# A nanobody against a Bacillaceae protein-glutamate methylesterase

Target, a protein-glutamate methylesterase from Bacillaceae: MLNDLPGNLNAPILIVQHMPAGFTKSLASRLNGLSSLSVKEAEDGDILKNGTAYIAPGGFHLTAARSGRDLVIHLDESPPRNGHRPSVDVMFESVGEIKEIRKIAVIMTGMGADGRNGLVAMKKSGEVKAIAESKESSIVFGMPRAVIESGLADEVQNIERIAESILKYV

Starting nanobody (VHH): QVQLVETGGGLVQPGGSLKLSCAASGSFVRFDIYGWYRQAPGKQRELVATMSRDDRKLSEDSVKGRFTISRDNAKNTVYLQMNSLKPEDTAVYYCNAWVFRELGGEYWGQGTQVTVSS

Co-folded model of the target and the binder:
């Protein structure tokens, strides 16, 4: 999916995976080598740039907020949400509070339902396009199922088609 | 499809030992992180131990010196050797693994019950 997006993408990407502390920098480095996008582990205070993907470090929640004309990443160690730090719900809720931007929420394979409640919050706060991974391509059909069964998904796509769907809305 | 299957759980007396195994079906998958988690009744799932493909190991403080993660690449299997077991180690133990070639490359097993009771 990420490797299918162009390096000149006219949007930044924020990524949460439920990965243990100490491994997210290695993940970012590997994906940066495979992708046309710039991929990095997020740092507190990072200013979001088009064509860059920011991976939440294991052990920290990742949020984004507007600061002047910029969107800025904040990292914190507030308590786990749904048993996770980082949590998709925390990230989605923060993005939902940002006004006057287009939002694309992507929910892929994962155990549990993290992301569902954050997506509810995003949709209450404004317009967002939600893309959920299909059962057919999911390794663990938990997080996408929670979104789909709640009626929150605007599209349901196999993993190989998600990049194409993202590009429709960017 | 790649599946993770845990074995080796059971009932054991305090001070005893168990060795958990986690085998991956579909041996064409190479994992970058292996992990063991546990979930006790009424508690959230917690990390127990992890190791990288390069054999870097981390364990939670509560199990250090008692539990050892290891693997056998030829069998595509990861192990958790549990020694000096205590009643508070009673939980369902889950195998977890990651592949770094894609987002969402996390795999989970179904869990195996470990009960430590006199």
């Amino acid at each position: 999916m990420l490797n299918d997006l162009p390096g000149n993408l006219n949007a930044p990407i924020l990524i949460v995976q439920h990965m243990p502390a100490g491994f997210t920098k290695s993940l970012a480095s590997r994906l940066n080598g495979l992708s046309s996008l710039s991929v990095k582990e997020a740092e507190d205070g990072d200013i979001l740039k088009n064509g860059t993907a920011y991976i939440a470090p294991g052990g920290f929640h990742l949020t984004a907020a507007r600061s002047g004309r910029d969107l800025v990443i904040h990292l914190d160690e507030s308590p786990p949400r749904n048993g996770h730090r980082p949590s998709v719900d925390v990230m989605f809720e923060s993005v939902g509070e940002i006004k006057e931007i287009r939002k694309i929420a992507v929910i892929m394979t994962g155990m549990g339902a993290d992301g569902r409640n954050g997506l509810v919050a995003m949709k209450k706060s404004g317009e967002v396009k939600a893309i959920a991974e299909s059962k057919e391509s999911s390794i663990v059909f938990g997080m996408p199922r929670a979104v789909i069964e709640s009626g929150l998904a605007d599209e349901v796509q196999n993993i190989e088609r998600i990049a194409e769907s993202i590009l429709k809305y960017v | 499809q790649v599946q993770l299957v845990e074995t080796g759980g059971g009932l054991v007396q305090p001070g005893g030992s168990l060795k958990l195994s986690c085998a991956a079906s579909g041996s064409f998958v190479r994992f970058d992180i292996y992990g063991w988690y546990r979930q006790a009744p009424g508690k959230q799932r917690e990390l127990v131990a992890t190791m990288s493909r390069d054999d870097r190991k981390l364990s939670e403080d509560s199990v250090k010196g008692r539990f050892t993660i290891s693997r056998d690449n030829a069998k595509n299997t990861v192990y958790l050797q549990m020694n000096s077991l205590k009643p508070e180690d009673t939980a369902v133990y889950y195998c977890n693994a990651w592949v770094f070639r894609e987002l969402g490359g996390e795999y989970w097993g179904q869990g195996t019950q470990v009960t430590v009771s006199s």

Residues are numbered sequentially along each chain, without an antibody numbering scheme. Every structure and every effect on binding described here was computed rather than measured.

The site centered on the target's loop from Gln17 to Phe23 and the helix that follows it. The nanobody's Ile33 (CDR1), Thr50 and Leu58 (both CDR2) gathered around target Phe23. In CDR3, Trp98 lay along the loop, Phe100 reached the helix, Leu103 rested among mostly aliphatic side chains, and the Gly104 backbone hydrogen-bonded to target Gln17. Binder Tyr107 and Trp108 met target Ile139 and Met111, respectively. Each mutant was built on and compared with the current lead, initially this starting design.

## L103V

L103V was predicted to impair binding severely. Binder Leu103 had nestled against target Leu2, Ile15, Gln17 and Leu31, whereas the valine mutant could not be placed reliably. Valine is shorter and branches next to the backbone, so it probably could not fill the same space.

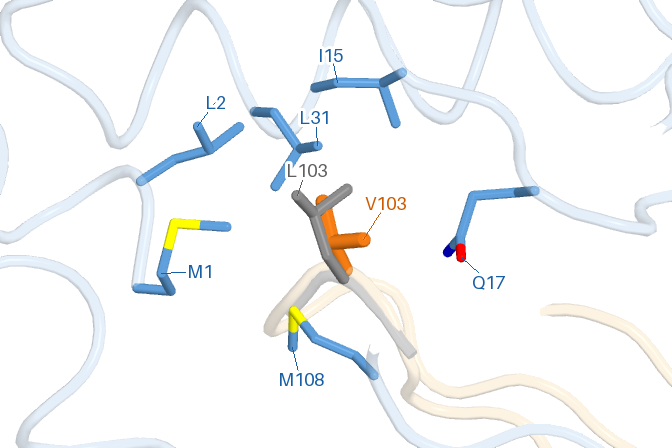
L103V near target Leu2, Ile15, Gln17 and Leu31, with the old side chain in gray, the new one in orange and target residues in blue. Each close-up shows one of several predicted models, with close polar atoms joined by dashes; the text goes by what most predictions agree on, which may be fewer bonds.

## I33E

The calculation strongly disfavored I33E. The binder's isoleucine had rested on target Met19 and Phe23, and no dependable binding mode emerged with glutamate. Burying a carboxylate against these nonpolar groups would likely strip away its water without offering a partner in return.

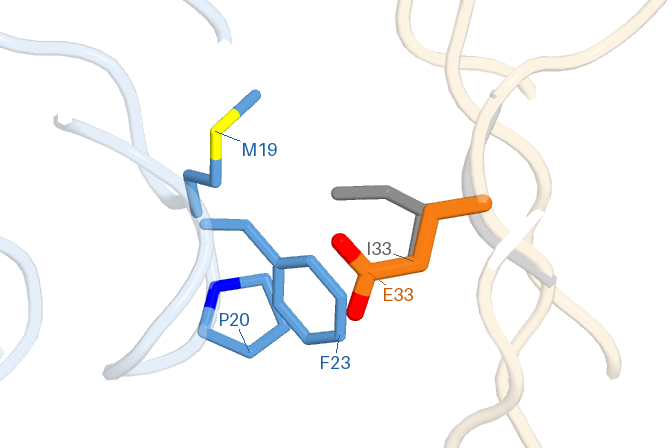
I33E laid onto the earlier design's pose, beside target Met19, Pro20 and Phe23.

## I33R/F100L/R101Y

The mutant I33R/F100L/R101Y underperformed badly in silico, and its placement was uncertain. In the current lead, Phe100 spanned target Met19, Ser26, Leu27 and Arg30, while binder Arg101 only grazed target Asn3, Leu31 and Leu34. A charge at position 33 and the missing ring at 100 were both plausible liabilities, but the three effects could not be separated.

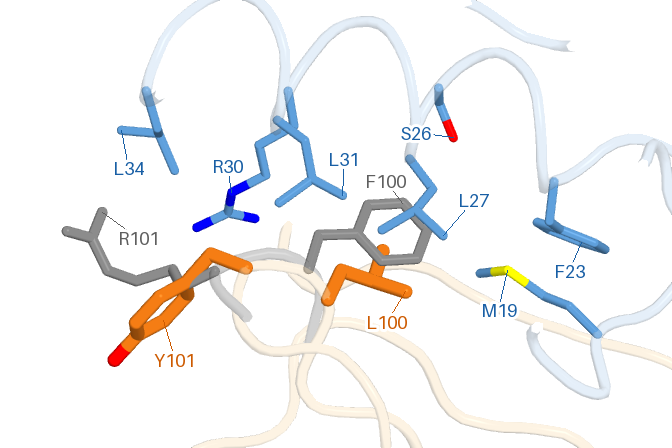
F100L and R101Y with target Met19, Ser26, Leu27, Arg30, Leu31 and Leu34.

## E106R

E106R, in CDR3, was expected to reduce affinity sharply. Binder Glu106 had made only glancing contact with target His18, Ile139 and Val140, yet the arginine mutant gave no well-defined complex. Such slight contacts did not explain so large a loss.

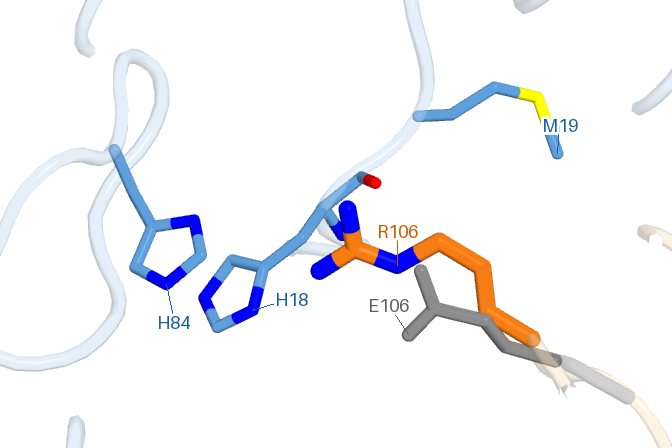
E106R superimposed on the earlier design's pose, with target His18, Met19 and His84.

## I33L/L58G/F100I

Together, I33L/L58G/F100I were predicted to destabilize the complex greatly, leaving no trustworthy pose. Glycine removed the binder side chain at 58 that had leaned on target Phe23, and isoleucine replaced the ring that had covered the target helix. Lost nonpolar packing was a reasonable explanation, although no single change could be blamed.

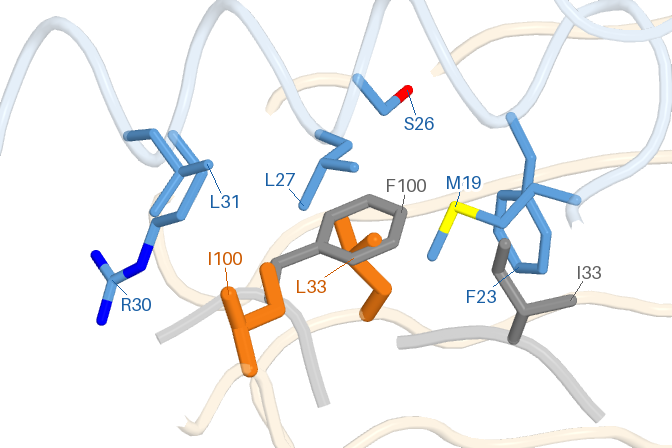
F100I and I33L with target Met19, Phe23, Ser26, Leu27 and Arg30.

## E106L

E106L was heavily disfavored by the calculation, and the starting design remained the current lead. The mutant's orientation on the target was unresolved. Since both leucine and arginine fared poorly at this lightly engaged position, glutamate may have mattered for the shape or solvation of CDR3.

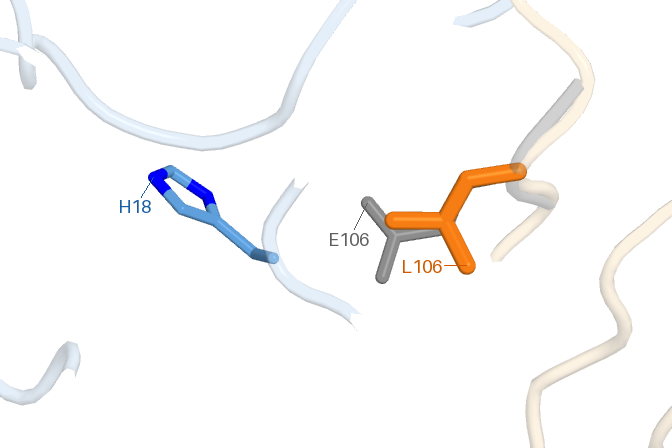
E106L overlaid on the earlier design's pose, next to target His18.

## S52G

S52G outperformed the starting design in silico and became the current lead. Serine and glycine at this CDR2 position both merely brushed target Phe23, so direct contacts did not account for the gain. A small adjustment of the loop backbone was one possibility.

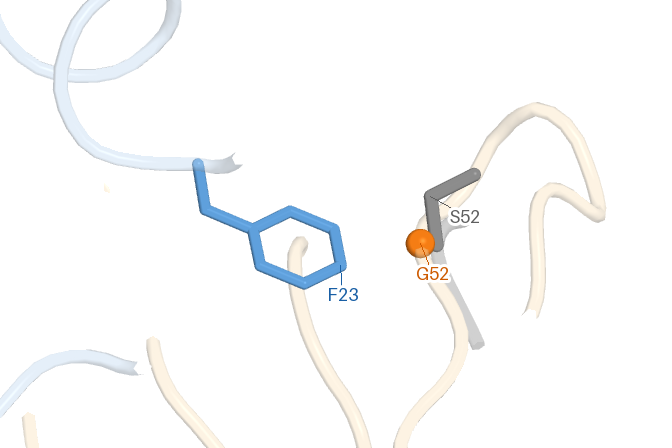
S52G beside target Phe23.

## I33T/L58S/F100P

On the Gly52 background, I33T/L58S/F100P was predicted to impair binding greatly. No reliable arrangement of the two proteins was found. Binder Leu58 by then only skimmed target Ala21, but Ile33 and Phe100 retained their packing. Threonine brought a hydroxyl to a nonpolar patch, and proline both removed the aromatic ring and constrained the CDR3 backbone; any of the changes may have contributed.

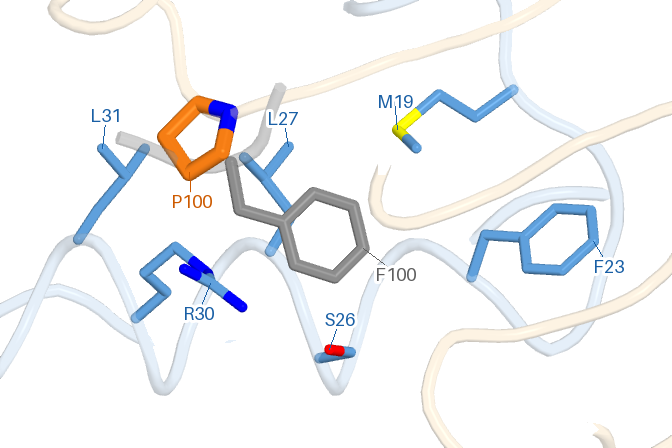
F100P with target Met19, Phe23, Ser26, Leu27 and Arg30.

## W98Y

W98Y was expected to reduce affinity by a wide margin. The binder's tryptophan had stretched across target Gln17, His18 and Met19, while the tyrosine mutant could not be positioned with confidence. Aromatic character alone seemed insufficient, perhaps because this stretch of loop suited the broader indole surface.

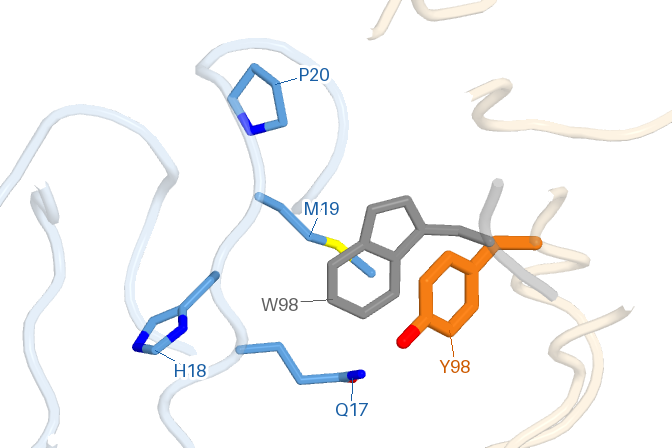
W98Y against target Gln17, His18, Met19 and Pro20.

## L103I

L103I underperformed the current lead in silico and was not kept. In that lead, Leu103 contacted target Leu2, Ile15 and Leu31. Isoleucine kept the latter two but exchanged Leu2 for Gln17, and binder Leu58 regained its packing on target Phe23. Because the two isomers are equal in size, the result pointed to shape: like valine, isoleucine branches close to the backbone.

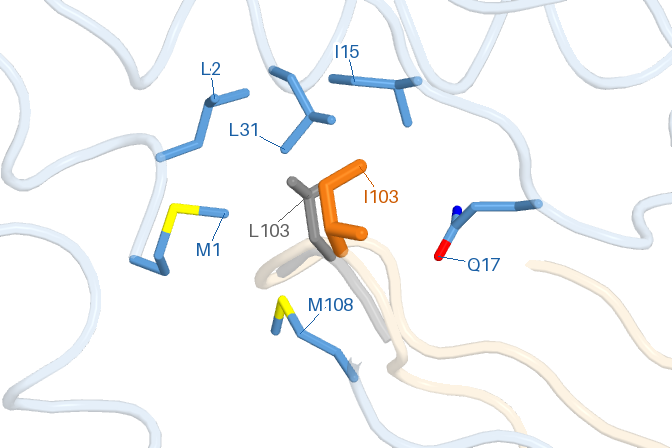
L103I among target Leu2, Ile15, Gln17 and Leu31.

## E102R

E102R was predicted to stabilize the complex and joined S52G in the current lead. Binder Glu102 had scarcely reached target Leu31, whereas arginine formed a salt bridge with target Glu133 and lay against Ile139. Elsewhere, binder Arg56 gained a hydrogen bond to the backbone of target Gly22. Arginine's positive tip and long aliphatic stem probably suited a surface with an acid beside a hydrophobic residue.

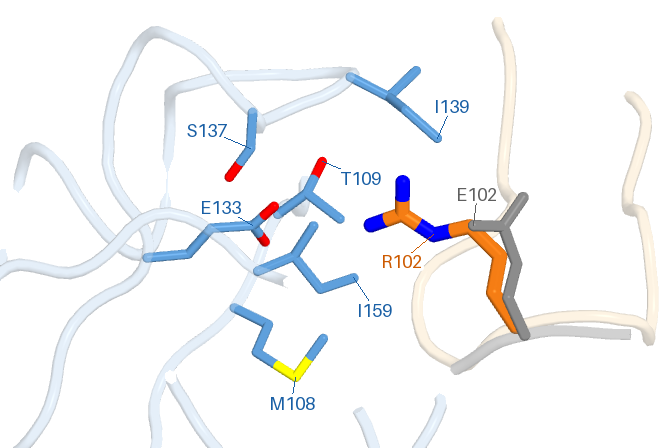
E102R with target Met108, Thr109, Glu133, Ile139 and Ile159.

## I33L/G52S/E106Q

The calculation favored I33L/G52S/E106Q, which became the current lead, keeping Arg102 and restoring the original Ser52. Binder Leu33 held on to target Phe23 but gave up Met19, and Ser52 now packed against the same ring. Binder Gln106, similar in shape to glutamate, stayed in marginal contact with target His18 and Ile139.

Elsewhere, binder Leu58 settled on target Phe23, framework Leu47 met target Pro20, and framework Gln44 hydrogen-bonded to the backbone of target Gly83. This suggested a modest reseating of the nanobody that could not be credited to any one change. The better residue at 52 may have depended on its neighbors.

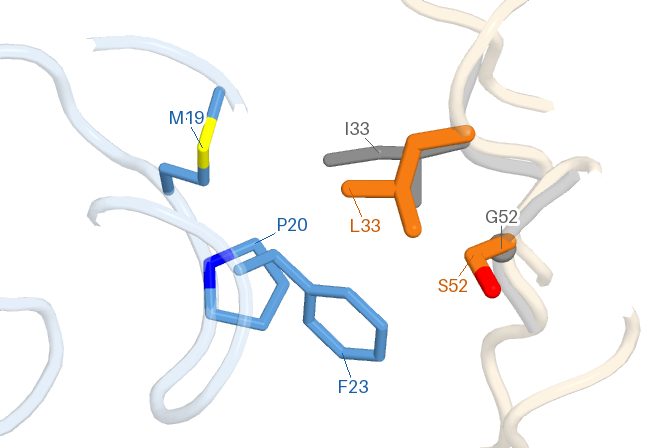
I33L and G52S with target Met19, Pro20 and Phe23.

## L33N

L33N was predicted to destabilize the complex severely. Binder Leu33 had packed against target Phe23; with asparagine, the binding geometry became uncertain. Asparagine resembles leucine in outline but is polar, so this result, like I33E, suggested a need for a hydrophobic side chain here.

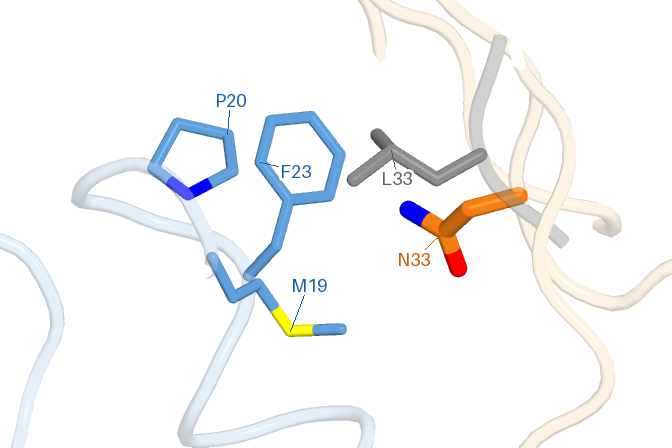
L33N near target Met19, Pro20 and Phe23.

## F100L

On its own, F100L greatly underperformed in silico. Leucine still touched target Ser26, Leu27 and Arg30 but no longer reached Met19. Although binder Trp98 picked up target Phe23, binder Ser52 and Arg56 lost their packing on it, and Arg56 also lost its hydrogen bond to target Gly22. The phenyl ring appeared to bridge the target's loop and helix, and may thereby have helped keep CDR2 seated.

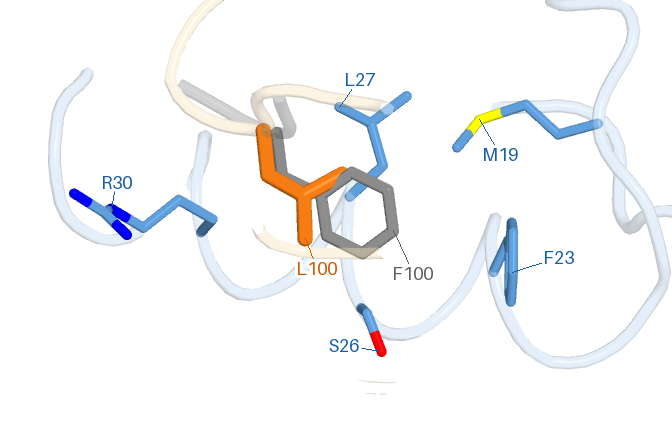
F100L with target Met19, Phe23, Ser26, Leu27 and Arg30.

## L58A/W98Y/L103I

L58A/W98Y/L103I was expected to reduce affinity greatly, and the current lead stood. Binder Ala58 made no lasting contact, and Ile103 retained target Ile15 and Leu31 but lost Leu2 and Gln17. Binder Tyr98 hydrogen-bonded to the backbone of target His18 and lay on Met19 and Pro20, leaving Gln17. Binder Arg102 gained contact with target Ile159, while Gln44 lost its bond to target Gly83. The new interactions apparently did not repay the lost packing, consistent with the separate W98Y and L103I results.

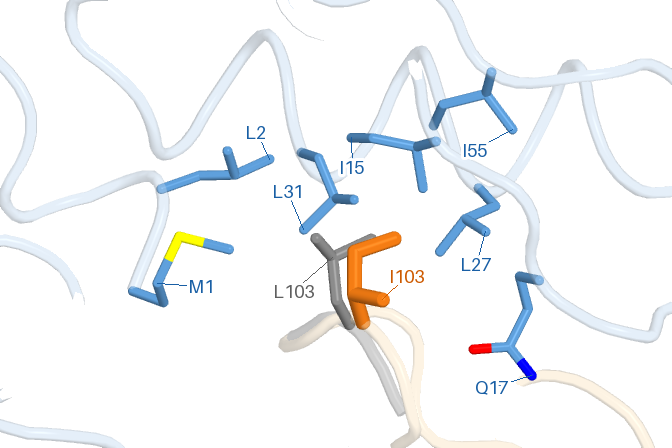
L103I with target Leu2, Ile15, Gln17, Leu27 and Leu31.

## The resulting design: I33L/E102R/E106Q

The best design overall carried I33L/E102R/E106Q. It far outperformed the starting nanobody in silico, and its interface was predicted with confidence.

Final sequence: QVQLVETGGGLVQPGGSLKLSCAASGSFVRFDLYGWYRQAPGKQRELVATMSRDDRKLSEDSVKGRFTISRDNAKNTVYLQMNSLKPEDTAVYYCNAWVFRRLGGQYWGQGTQVTVSS

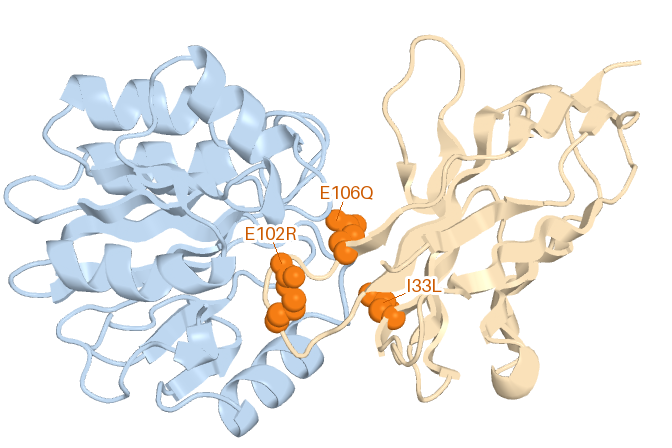
The final complex, with the target in pale blue, the binder in pale orange and the side chains changed by I33L/E102R/E106Q as orange spheres.

## What the target asked of a binder

The predictions favored a largely hydrophobic interface carried by CDR3: tryptophan at 98 along target Gln17 to Met19, phenylalanine at 100 between target Met19 and the helix, and leucine at 103 against target Leu2, Ile15 and Leu31. Target Phe23 was best served by leucine or isoleucine at binder position 33, with support from Thr50, Ser52, Arg56 and Leu58 in CDR2.

At the periphery, arginine was favored over glutamate at binder position 102, although its salt bridge to target Glu133 was not among the final design's main contacts. Binder position 106 accommodated glutamate or, alongside other changes, glutamine.

The predictions argued against polar or charged residues at 33, smaller side chains at 98 and 100, β-branched residues at 103, and arginine or leucine at 106. At the three CDR3 anchors, even conservative substitutions were expected to reduce affinity.